Minibinder variants against the ATPase component of a hemin transporter

The binder covers a surface of helices, loops and a short stretch of strand, where alanine, leucine, valine and aromatic side chains lie among charged residues, mostly arginine and lysine. This surface belongs to the ATPase component of an ABC-type hemin transport system from Actinomycetes. All structures and binding effects here are computational predictions, with no experimental measurement behind them.

Target sequence: MTPPNNQTVLSARDVDVVLGGRTIIAGMNVEFRPGEMTALVGPNGAGKSTLFSVLSGDQPATSGEVTLDGRDVRSYKAKELATRRAVLPQDHIVRFSYAVEEVVELARLAHTTSPDEDKVIINDALTAAEMVAFRRRDVQTLSGGEMARVAFARVLAQTTPVVFLDEPTAALDLRHQELVMGQARALRDAGATVIVVVHDLNLAAAYADRIVMMAAGRLVADGRPDDVLTSQRVSEVYRQAVIVTKHPTRGTCLVLPTDAA

Starting minibinder, 78 residues: MTEEDVRILRIIAKRFSEAPVSETEEVVERLLEEFGLMTAELREEVLRAAEIYSFGNFPAYYVNGFIRLAKASEELSQ

Predicted structure:
Amino acid sequence: MTPPNNQTVLSARDVDVVLGGRTIIAGMNVEFRPGEMTALVGPNGAGKSTLFSVLSGDQPATSGEVTLDGRDVRSYKAKELATRRAVLPQDHIVRFSYAVEEVVELARLAHTTSPDEDKVIINDALTAAEMVAFRRRDVQTLSGGEMARVAFARVLAQTTPVVFLDEPTAALDLRHQELVMGQARALRDAGATVIVVVHDLNLAAAYADRIVMMAAGRLVADGRPDDVLTSQRVSEVYRQAVIVTKHPTRGTCLVLPTDAA
Amino acid sequence: MTEEDVRILRIIAKRFSEAPVSETEEVVERLLEEFGLMTAELREEVLRAAEIYSFGNFPAYYVNGFIRLAKASEELSQ
């Protein structure tokens, strides 16, 4: 596959983030390309959610530069940004009442597509998330897993060239975890830039082209899963002895906790 | 909701929609100077708008601008 259109390049250059007097991100340099699925991994407190919020334009960097399509991400008008990137947030708190289909329809709010075109997009998103049967259900009656799938459908319906998924599998059972990661890969296959925070290193290895590993606000490793997920690096970064082997049918890295010496 | 409340809500939404992300705090400050004391009904509609824009995936600073405006207006009424 040839590289996708360079006009969809996202980058952070010399980015620091200081919140409440504490350095959360220090000296971050990273770029993302169209048609690439990157798993962002690292222990709790590594700065992954903060990096996501800075890259997506939701939060300013303290210093350095973040660009989307060659332009400072913070210089976009809010409506423009809503058509260029989609963010699946970690939390799905809802204050007011909506039918499931209404939440997914709101993904189209910033777009100028026709109502008929939007109906197709909304239905396809509900189908992909296996939420069609719930389309008229009030979202406030859903389980956490059902709400997580509605939120994912909303991201699919936004049809943006850049997609951020913050722990998209956290509330899901095994089948729906595989479904969501498969749909994220399908977005990558269609040319999107997909960046996903996952805690499960085995899901990262199975689905992502690239792993960016963070610790203590810094980039520790960036590369193919085989190059990043070594026994030594994972054990040191996560402070847990692990072995790394191969998944017997997928051929991808399989990271297993082991007893400490 | 009154005709005046509808007009105010439209102004709030327009100002947030026209501003670059870097200017959101200035928009909140100017709106507070102009419309700081709102009815409870209008504050509820500002919060509803915030949630609608959140589902539309407008950036968090934009959504939070509506929330901060509603909260600050409520504090002024106390």
């Amino acid at each position: 596959m040839t590289p996708p259109n360079n006009q969809t390049v996202l980058s952070a250059r010399d980015v620091d983030v200081v919140l409440g007097g504490r350095t959360i991100i220090a000296g971050m340099n990273v770029e993302f390309r169209p048609g690439e699925m990157t798993a962002l991994v690292g222990p709790n407190g590594a700065g992954k959610s903060t990096l996501f919020s800075v890259l997506s334009g939701d939060q300013p960097a303290t210093s350095g530069e973040v660009t989307l399509d060659g332009r400072d991400v913070r210089s976009y008008k809010a409506k423009e940004l809503a058509t260029r990137r989609a963010v699946l947030p970690q939390d799905h708190i809802v204050r007011f009442s909506y039918a499931v289909e209404e939440v997914v329809e709101l993904a189209r709010l910033a777009h100028t597509t026709s109502p008929d075109e939007d109906k197709v997009i909304i239905n396809d998103a509900l189908t992909a998330a296996e939420m069609v049967a719930f389309r008229r259900r009030d979202v406030q009656t859903l389980s956490g897993g059902e709400m997580a799938r509605v939120a994912f459908a909303r991201v699919l319906a936004q049809t943006t060239p850049v997609v951020f998924l913050d722990e998209p599998t956290a509330a899901l059972d095994l089948r729906h975890q595989e479904l969501v990661m498969g749909q994220a890969r399908a977005l990558r296959d269609a040319g999107a830039t997909v960046i996903v925070v996952v805690h499960d290193l085995n899901l990262a290895a199975a689905y992502a082209d690239r792993i960016v590993m963070m610790a203590a606000g810094r980039l520790v490793a960036d590369g193919r899963p085989d190059d990043v997920l070594t026994s030594q690096r994972v054990s040191e970064v996560y402070r847990q002895a692990v072995i790394v082997t191969k998944h017997p049918t997928r051929g991808t890295c399989l990271v297993l906790p082991t007893d400490a010496a | 909701m009154t005709e005046e409340d509808v007009r105010i809500l439209r102004i709030i939404a327009k100002r947030f929609s026209e501003a670059p992300v870097s200017e959101t705090e200035e928009v909140v400050e100017r709106l507070l100077e102009e419309f700081g004391l709102m009815t409870a009904e209008l504050r509820e509609e500002v919060l509803r708008a915030a949630e609608i824009y959140s589902f539309g995936n407008f950036p968090a600073y934009y959504v939070n601008g509506f929330i901060r405006l509603a909260k600050a207006s409520e504090e002024l009424s106390q």

Each round makes one or two replacements in the current lead, the best design so far, and is judged against it.

Round 1 makes Y62L in binder helix 4, and predicted affinity stays about level. Tyrosine and leucine both rest against target Ala78, so this small nonpolar contact does not appear to need a ring. Binder Leu47 loses its contact with target Phe96 at no evident cost. The starting design remains the current lead.

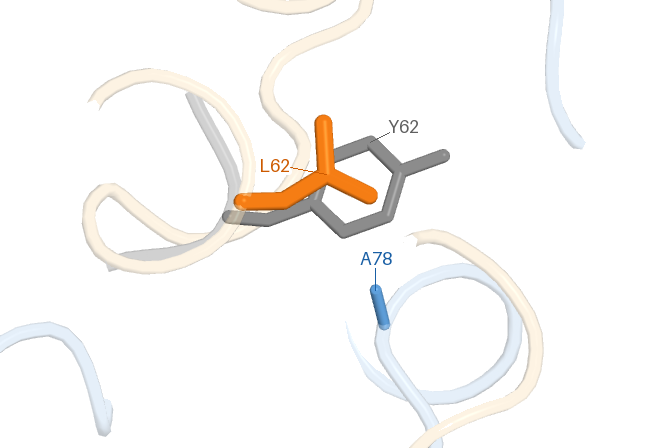
Y62L beside target Ala78, with the old side chain in gray, the new one in orange and the target in blue. Throughout, dashed lines are the polar contacts of just the one model drawn; the text follows the consensus of the predictions, so the two can differ.

Round 2 tries F58E in the loop between binder helices 3 and 4, and predicted affinity falls steeply. Phe58 lies against target Ala78, Lys79, Ala82, Leu109 and Ala110, whereas glutamate reaches only Ala78. A carboxylate probably suits this largely nonpolar patch poorly, even with a lysine nearby. Binder Asn57 also loses its hydrogen bond to target Arg154.

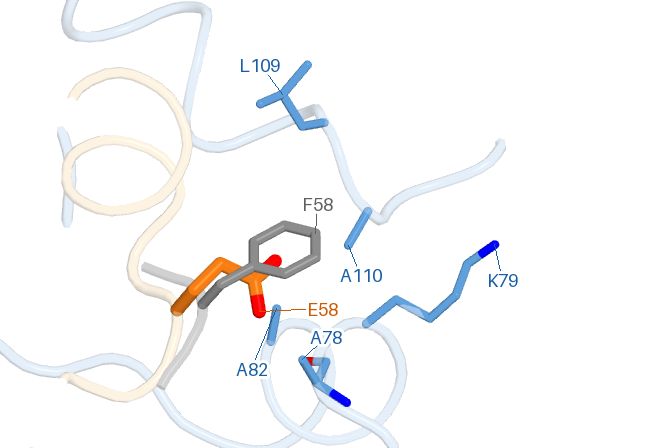
F58E among target Ala78, Lys79, Ala82, Leu109 and Ala110.

In round 3, R48E in helix 3 is inferior by the score. Either side chain touches target Phe96, but binder Glu44 and Leu47 now lose that ring, and binder Glu51 loses its hydrogen bond to target Tyr98. Placing another acid between Glu44 and Glu51 may unsettle this helix face through repulsion. A new contact between binder Pro20 and target Ser75 does not compensate.

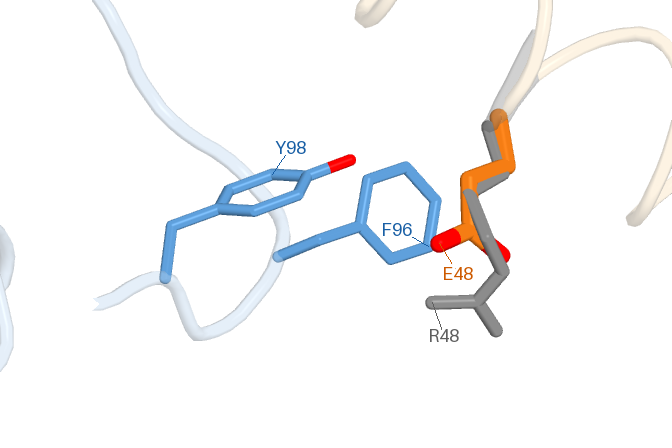
R48E near target Phe96 and Tyr98.

Round 4 combines S17W+R48H, and the result is far inferior by the score. In helix 1, Ser17 only grazes target Lys77, while tryptophan leans on Lys79. His48 keeps the contact with target Phe96 and adds a hydrogen bond to Tyr98. Elsewhere, binder Leu47 leaves Phe96 and binder Asn57 loses its bond to target Arg154. These mixed changes do not explain so large a drop, and neither replacement can be singled out.

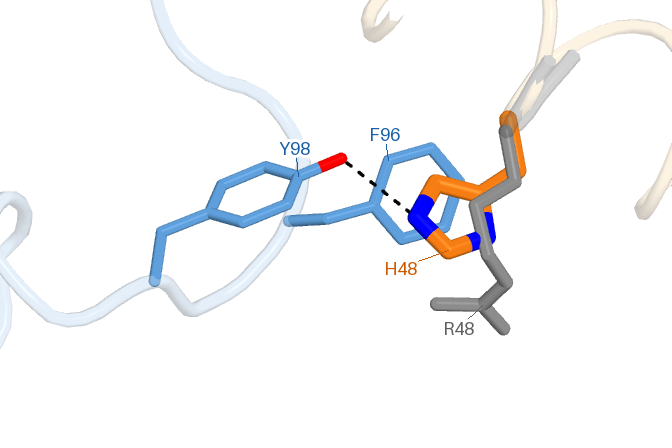
R48H near target Phe96 and Tyr98.

With E51Y+F58D in round 5, predicted affinity falls sharply. In the current lead, Glu51 of helix 3 sits against target Val94, Arg95, Phe96 and Tyr98, hydrogen bonding to Tyr98 and to the backbone of Arg95 and Phe96. The variant cannot be placed reliably on the target, so its contacts are unknown. Round 2 suggests that an acid at position 58 could be enough to cause the fall, leaving the share of Tyr51 unresolved.

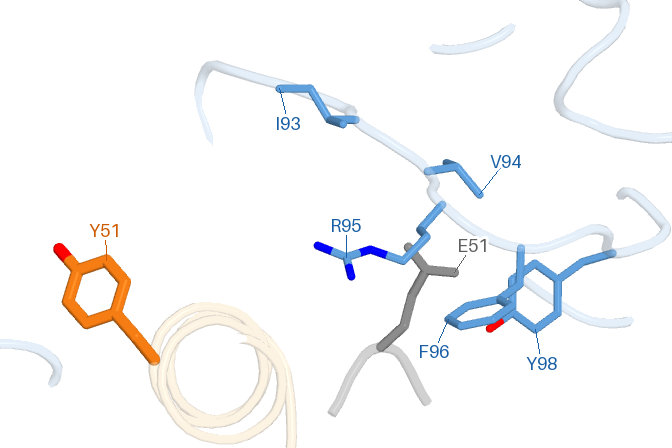
E51Y, with the variant laid onto the earlier design's pose, beside target Ile93, Val94, Arg95, Phe96 and Tyr98.

Round 6 tests F58I, which is far inferior by the score. Isoleucine makes only glancing contact with target Ala78, Ala82 and Leu109, on the patch that phenylalanine covers well. Being hydrophobic is apparently not enough here: the shorter, branched side chain seems to lack the reach and flat face of the ring.

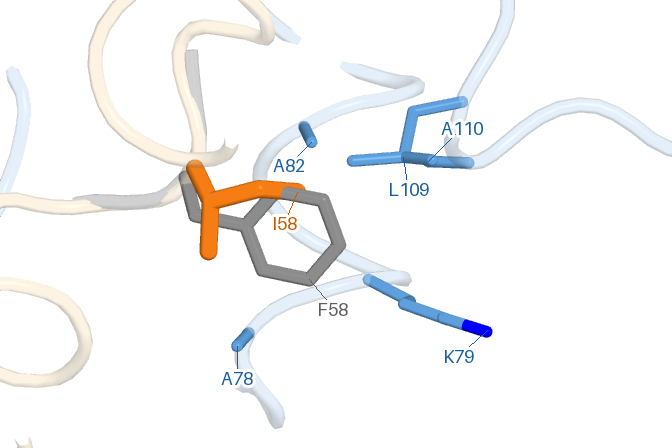
F58I among target Ala78, Lys79, Ala82, Leu109 and Ala110.

Round 7 introduces E51W, and predicted affinity falls. Tryptophan touches target Arg95, Phe96, Tyr98 and Leu106 and hydrogen bonds to the Ile93 backbone, but the glutamate's hydrogen bonds are gone. An indole cannot accept bonds from backbone amides as a carboxylate does, which may account for the loss. Its bulk may also disturb its neighbours, since binder Ile52 leaves target Leu106 and binder Phe55 leaves Val94 while gaining Met147.

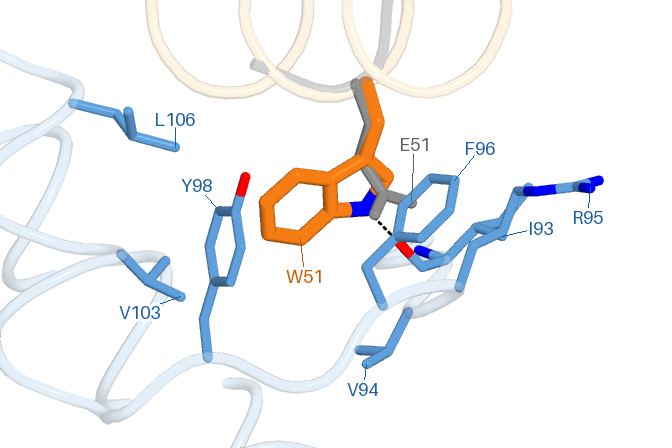
E51W with target Ile93, Arg95, Phe96, Tyr98 and Leu106 around it.

In round 8, F16L+N57G is superior by the score. Position 16 in helix 1 has no lasting contact with the target in either form. In the loop, Asn57 touches target Ala86, Val87, Arg154 and Gln158 and hydrogen bonds to Arg154 and the Val87 backbone. Glycine keeps only the bond from its own backbone to target Arg85, so the contacts do not explain the gain. Glycine might ease strain in the loop, or leucine might suit the binder's fold, but neither is tested alone. Both pass into the current lead.

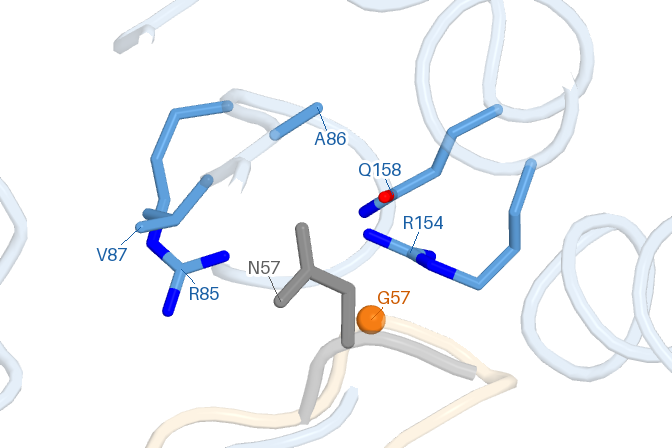
N57G beside target Arg85, Ala86, Val87, Arg154 and Gln158.

Round 9 places Y61R in helix 4, and the score is essentially unchanged. Tyr61 skims several target residues, including Asp58, Ala78 and Leu81, while arginine settles against Pro60. Binder Val21 and Ser22 gain backbone hydrogen bonds with target Tyr76 and Arg74, respectively. The added contacts bring no clear advantage, and the replacement is not kept.

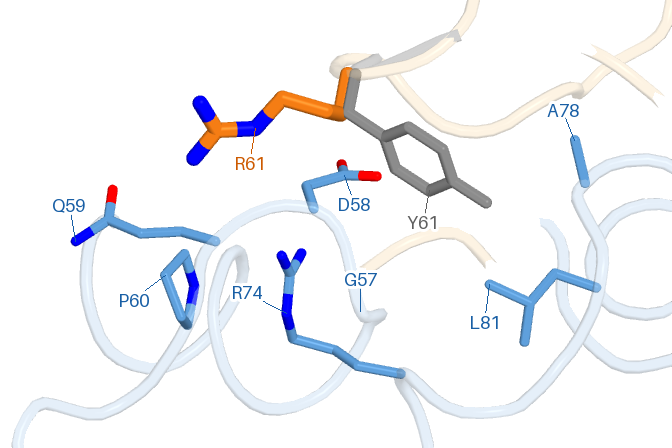
Y61R near target Asp58, Pro60, Arg74, Ala78 and Leu81.

Round 10 pairs A19Q+F55M, and predicted affinity falls. Phe55 in helix 3 lies among target Val94, Tyr98, Val103, Leu106 and Arg154. Methionine holds most of these, along with the backbone bond to Arg154, but misses Val94, and binder Ile52 comes away from Leu106. In the loop after helix 1, Gln19 brushes target Tyr76, Lys77 and Ala78, where alanine has no stable contact. A flexible chain may fill the Phe55 site less well than a ring, although Gln19 could also contribute.

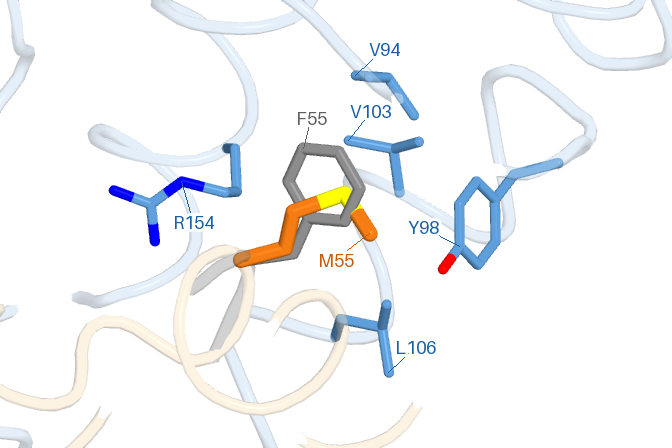
F55M among target Val94, Tyr98, Val103, Leu106 and Arg154.

F55Y+F58L, in round 11, is inferior by the score. Tyr55 loses target Val94, and binder Glu51 loses both its Val94 contact and its hydrogen bond to Tyr98. Leu58 retains target Ala78 and Lys79 but no longer reaches Ala82, Leu109 or Ala110. The added hydroxyl in a mostly nonpolar site and the reduced coverage at position 58 are both plausible causes.

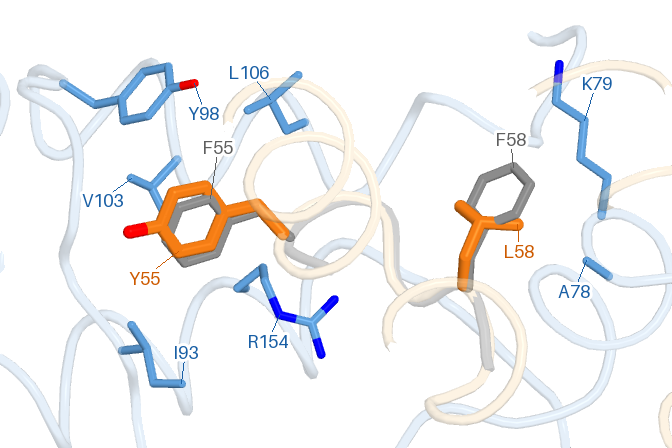
F55Y+F58L with target Ala78, Lys79, Tyr98, Val103, Leu106 and Arg154.

Round 12 makes Y62T, and predicted affinity rises. Threonine touches target Ala78 just as tyrosine does. The differences lie elsewhere: binder Ser17, Ala19 and Val21 gain backbone-to-backbone hydrogen bonds with target Lys79, Ala78 and Arg74, respectively. A compact side chain may let this stretch approach the target more closely. The larger leucine makes no difference in round 1, though in another background, so removing the ring may not suffice. Thr62 joins Leu16 and Gly57 in the current lead.

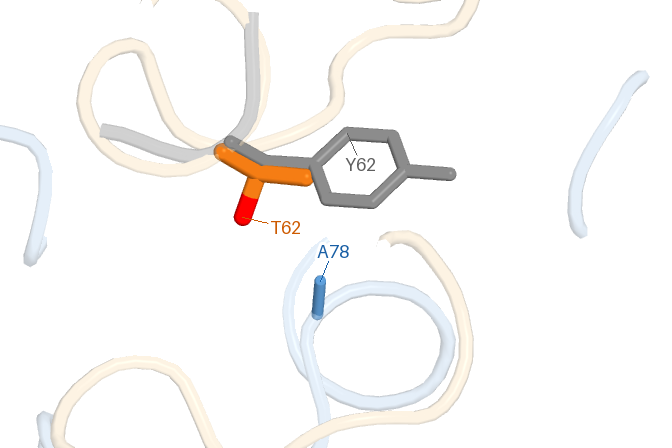
Y62T beside target Ala78.

Round 13 brings A19I+F55R, and predicted affinity falls a long way. Ile19 preserves the backbone bond with target Ala78. Arg55 keeps target Leu106 and the backbone bond to Arg154, and adds a bond to the Ile93 backbone, but gives up the ring's packing with Val94, Tyr98, Val103 and Arg154. Binder Glu51, Ile52 and Tyr61 lose contacts too. A positive charge in a nonpolar site beside Arg154 is the likelier cause, though it is not tested separately.

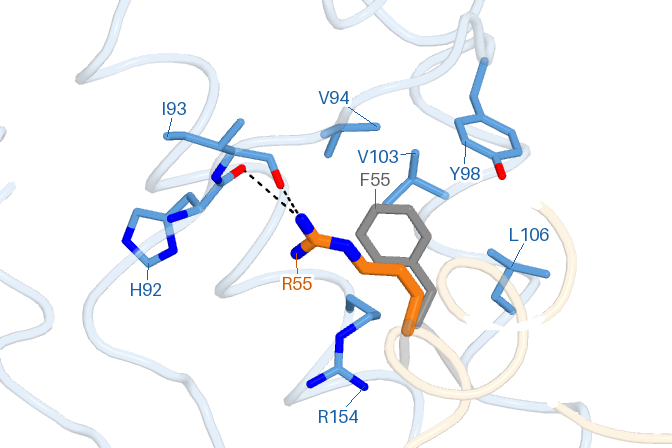
F55R among target Ile93, Val94, Tyr98, Val103, Leu106 and Arg154.

In round 14, E44V in helix 3 leaves predicted affinity about where it was. In the current lead, Glu44 forms a salt bridge with target Arg95 and touches Phe96, while valine has only faint contact with Phe96. The salt bridge seems to add little, as is common when water competes for the charges. Glu44 stays.

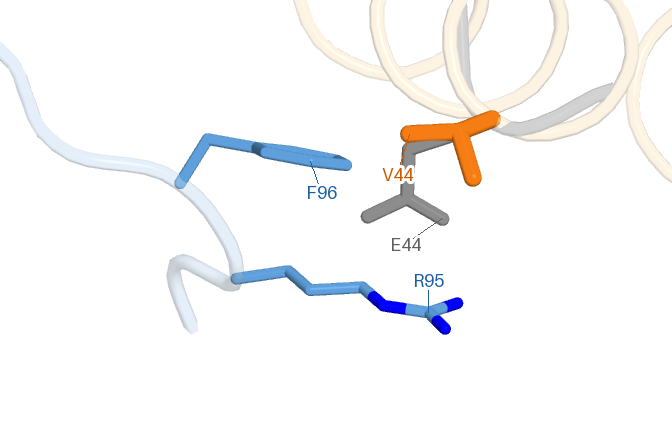
E44V near target Arg95 and Phe96.

Round 15 tries Y61E+R68Y, both in helix 4, and the variant roughly ties with the current lead. Position 61 exchanges a contact with target Pro60 for a salt bridge with Arg74, and neither residue at position 68 engages the target consistently. Together with round 9, this suggests that position 61 tolerates either charge. Neither replacement is carried forward.

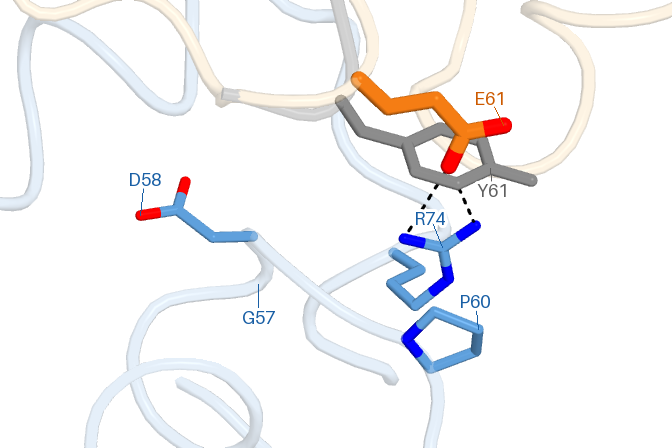
Y61E near target Gly57, Asp58, Pro60 and Arg74.

Round 16 tests S22Y+G57Y, which is far inferior by the score. In helix 2, Tyr22 keeps the backbone pairing with target Arg74 and adds contact with Ser75, but loses the serine's side-chain bond to the Arg74 backbone. Tyr57 loses the backbone bond to target Arg85 and lies against Lys79, Leu109 and Ala110, on the patch that binder Phe58 uses. This suggests a rearranged loop, although either replacement could be responsible for the drop.

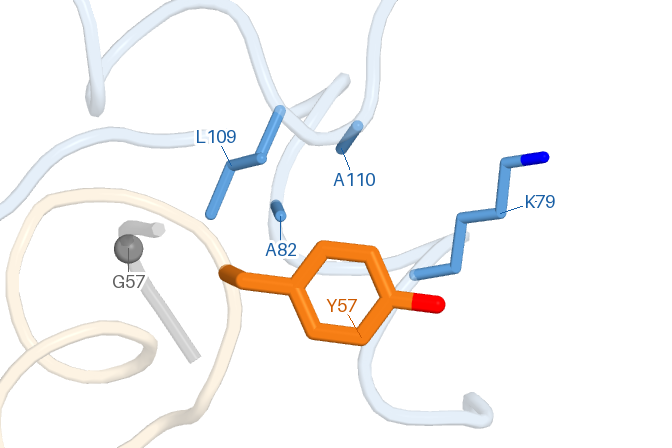
G57Y, with the old binder laid onto the new pose, beside target Lys79, Ala82, Leu109 and Ala110.

The best design overall is the lead from round 12, carrying F16L+N57G+Y62T. It is far superior to the starting design by the score, and its interface is predicted with confidence.

Final sequence: MTEEDVRILRIIAKRLSEAPVSETEEVVERLLEEFGLMTAELREEVLRAAEIYSFGGFPAYTVNGFIRLAKASEELSQ

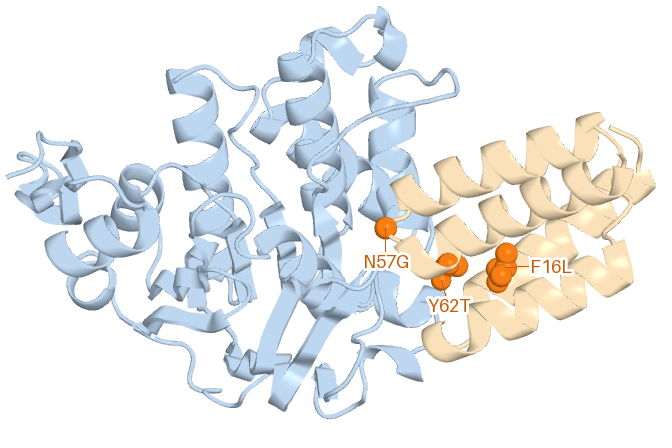
The whole final complex, with the target in pale blue, the binder in pale orange and the side chains that differ from the start as orange spheres.

The predictions favor a binder whose interface rests on Glu51, Phe55 and Phe58. Position 58 does best with a phenylalanine spanning target Ala78, Lys79, Ala82, Leu109 and Ala110, and either glutamate or isoleucine there is very costly. Position 55 appears to want the same ring against target Val94, Tyr98, Val103 and Leu106, although its alternatives are tested only in pairs. Position 51 favors a carboxylate that hydrogen bonds to the target loop at Arg95, Phe96 and Tyr98, and nearby position 48 favors arginine over glutamate.

Around these anchors, the predictions favor small residues: threonine at binder position 62, and glycine at 57 in company with leucine at 16. With these in place, the binder backbone between Ser17 and Ser22 hydrogen bonds to the target backbone between Arg74 and Lys79. Binder positions 44, 61 and 68 tolerate the changes tried. The changes to avoid are charge or lost coverage at the two phenylalanine sites, a bulky aromatic in place of Glu51, an acid at position 48, and probably a large side chain at position 57.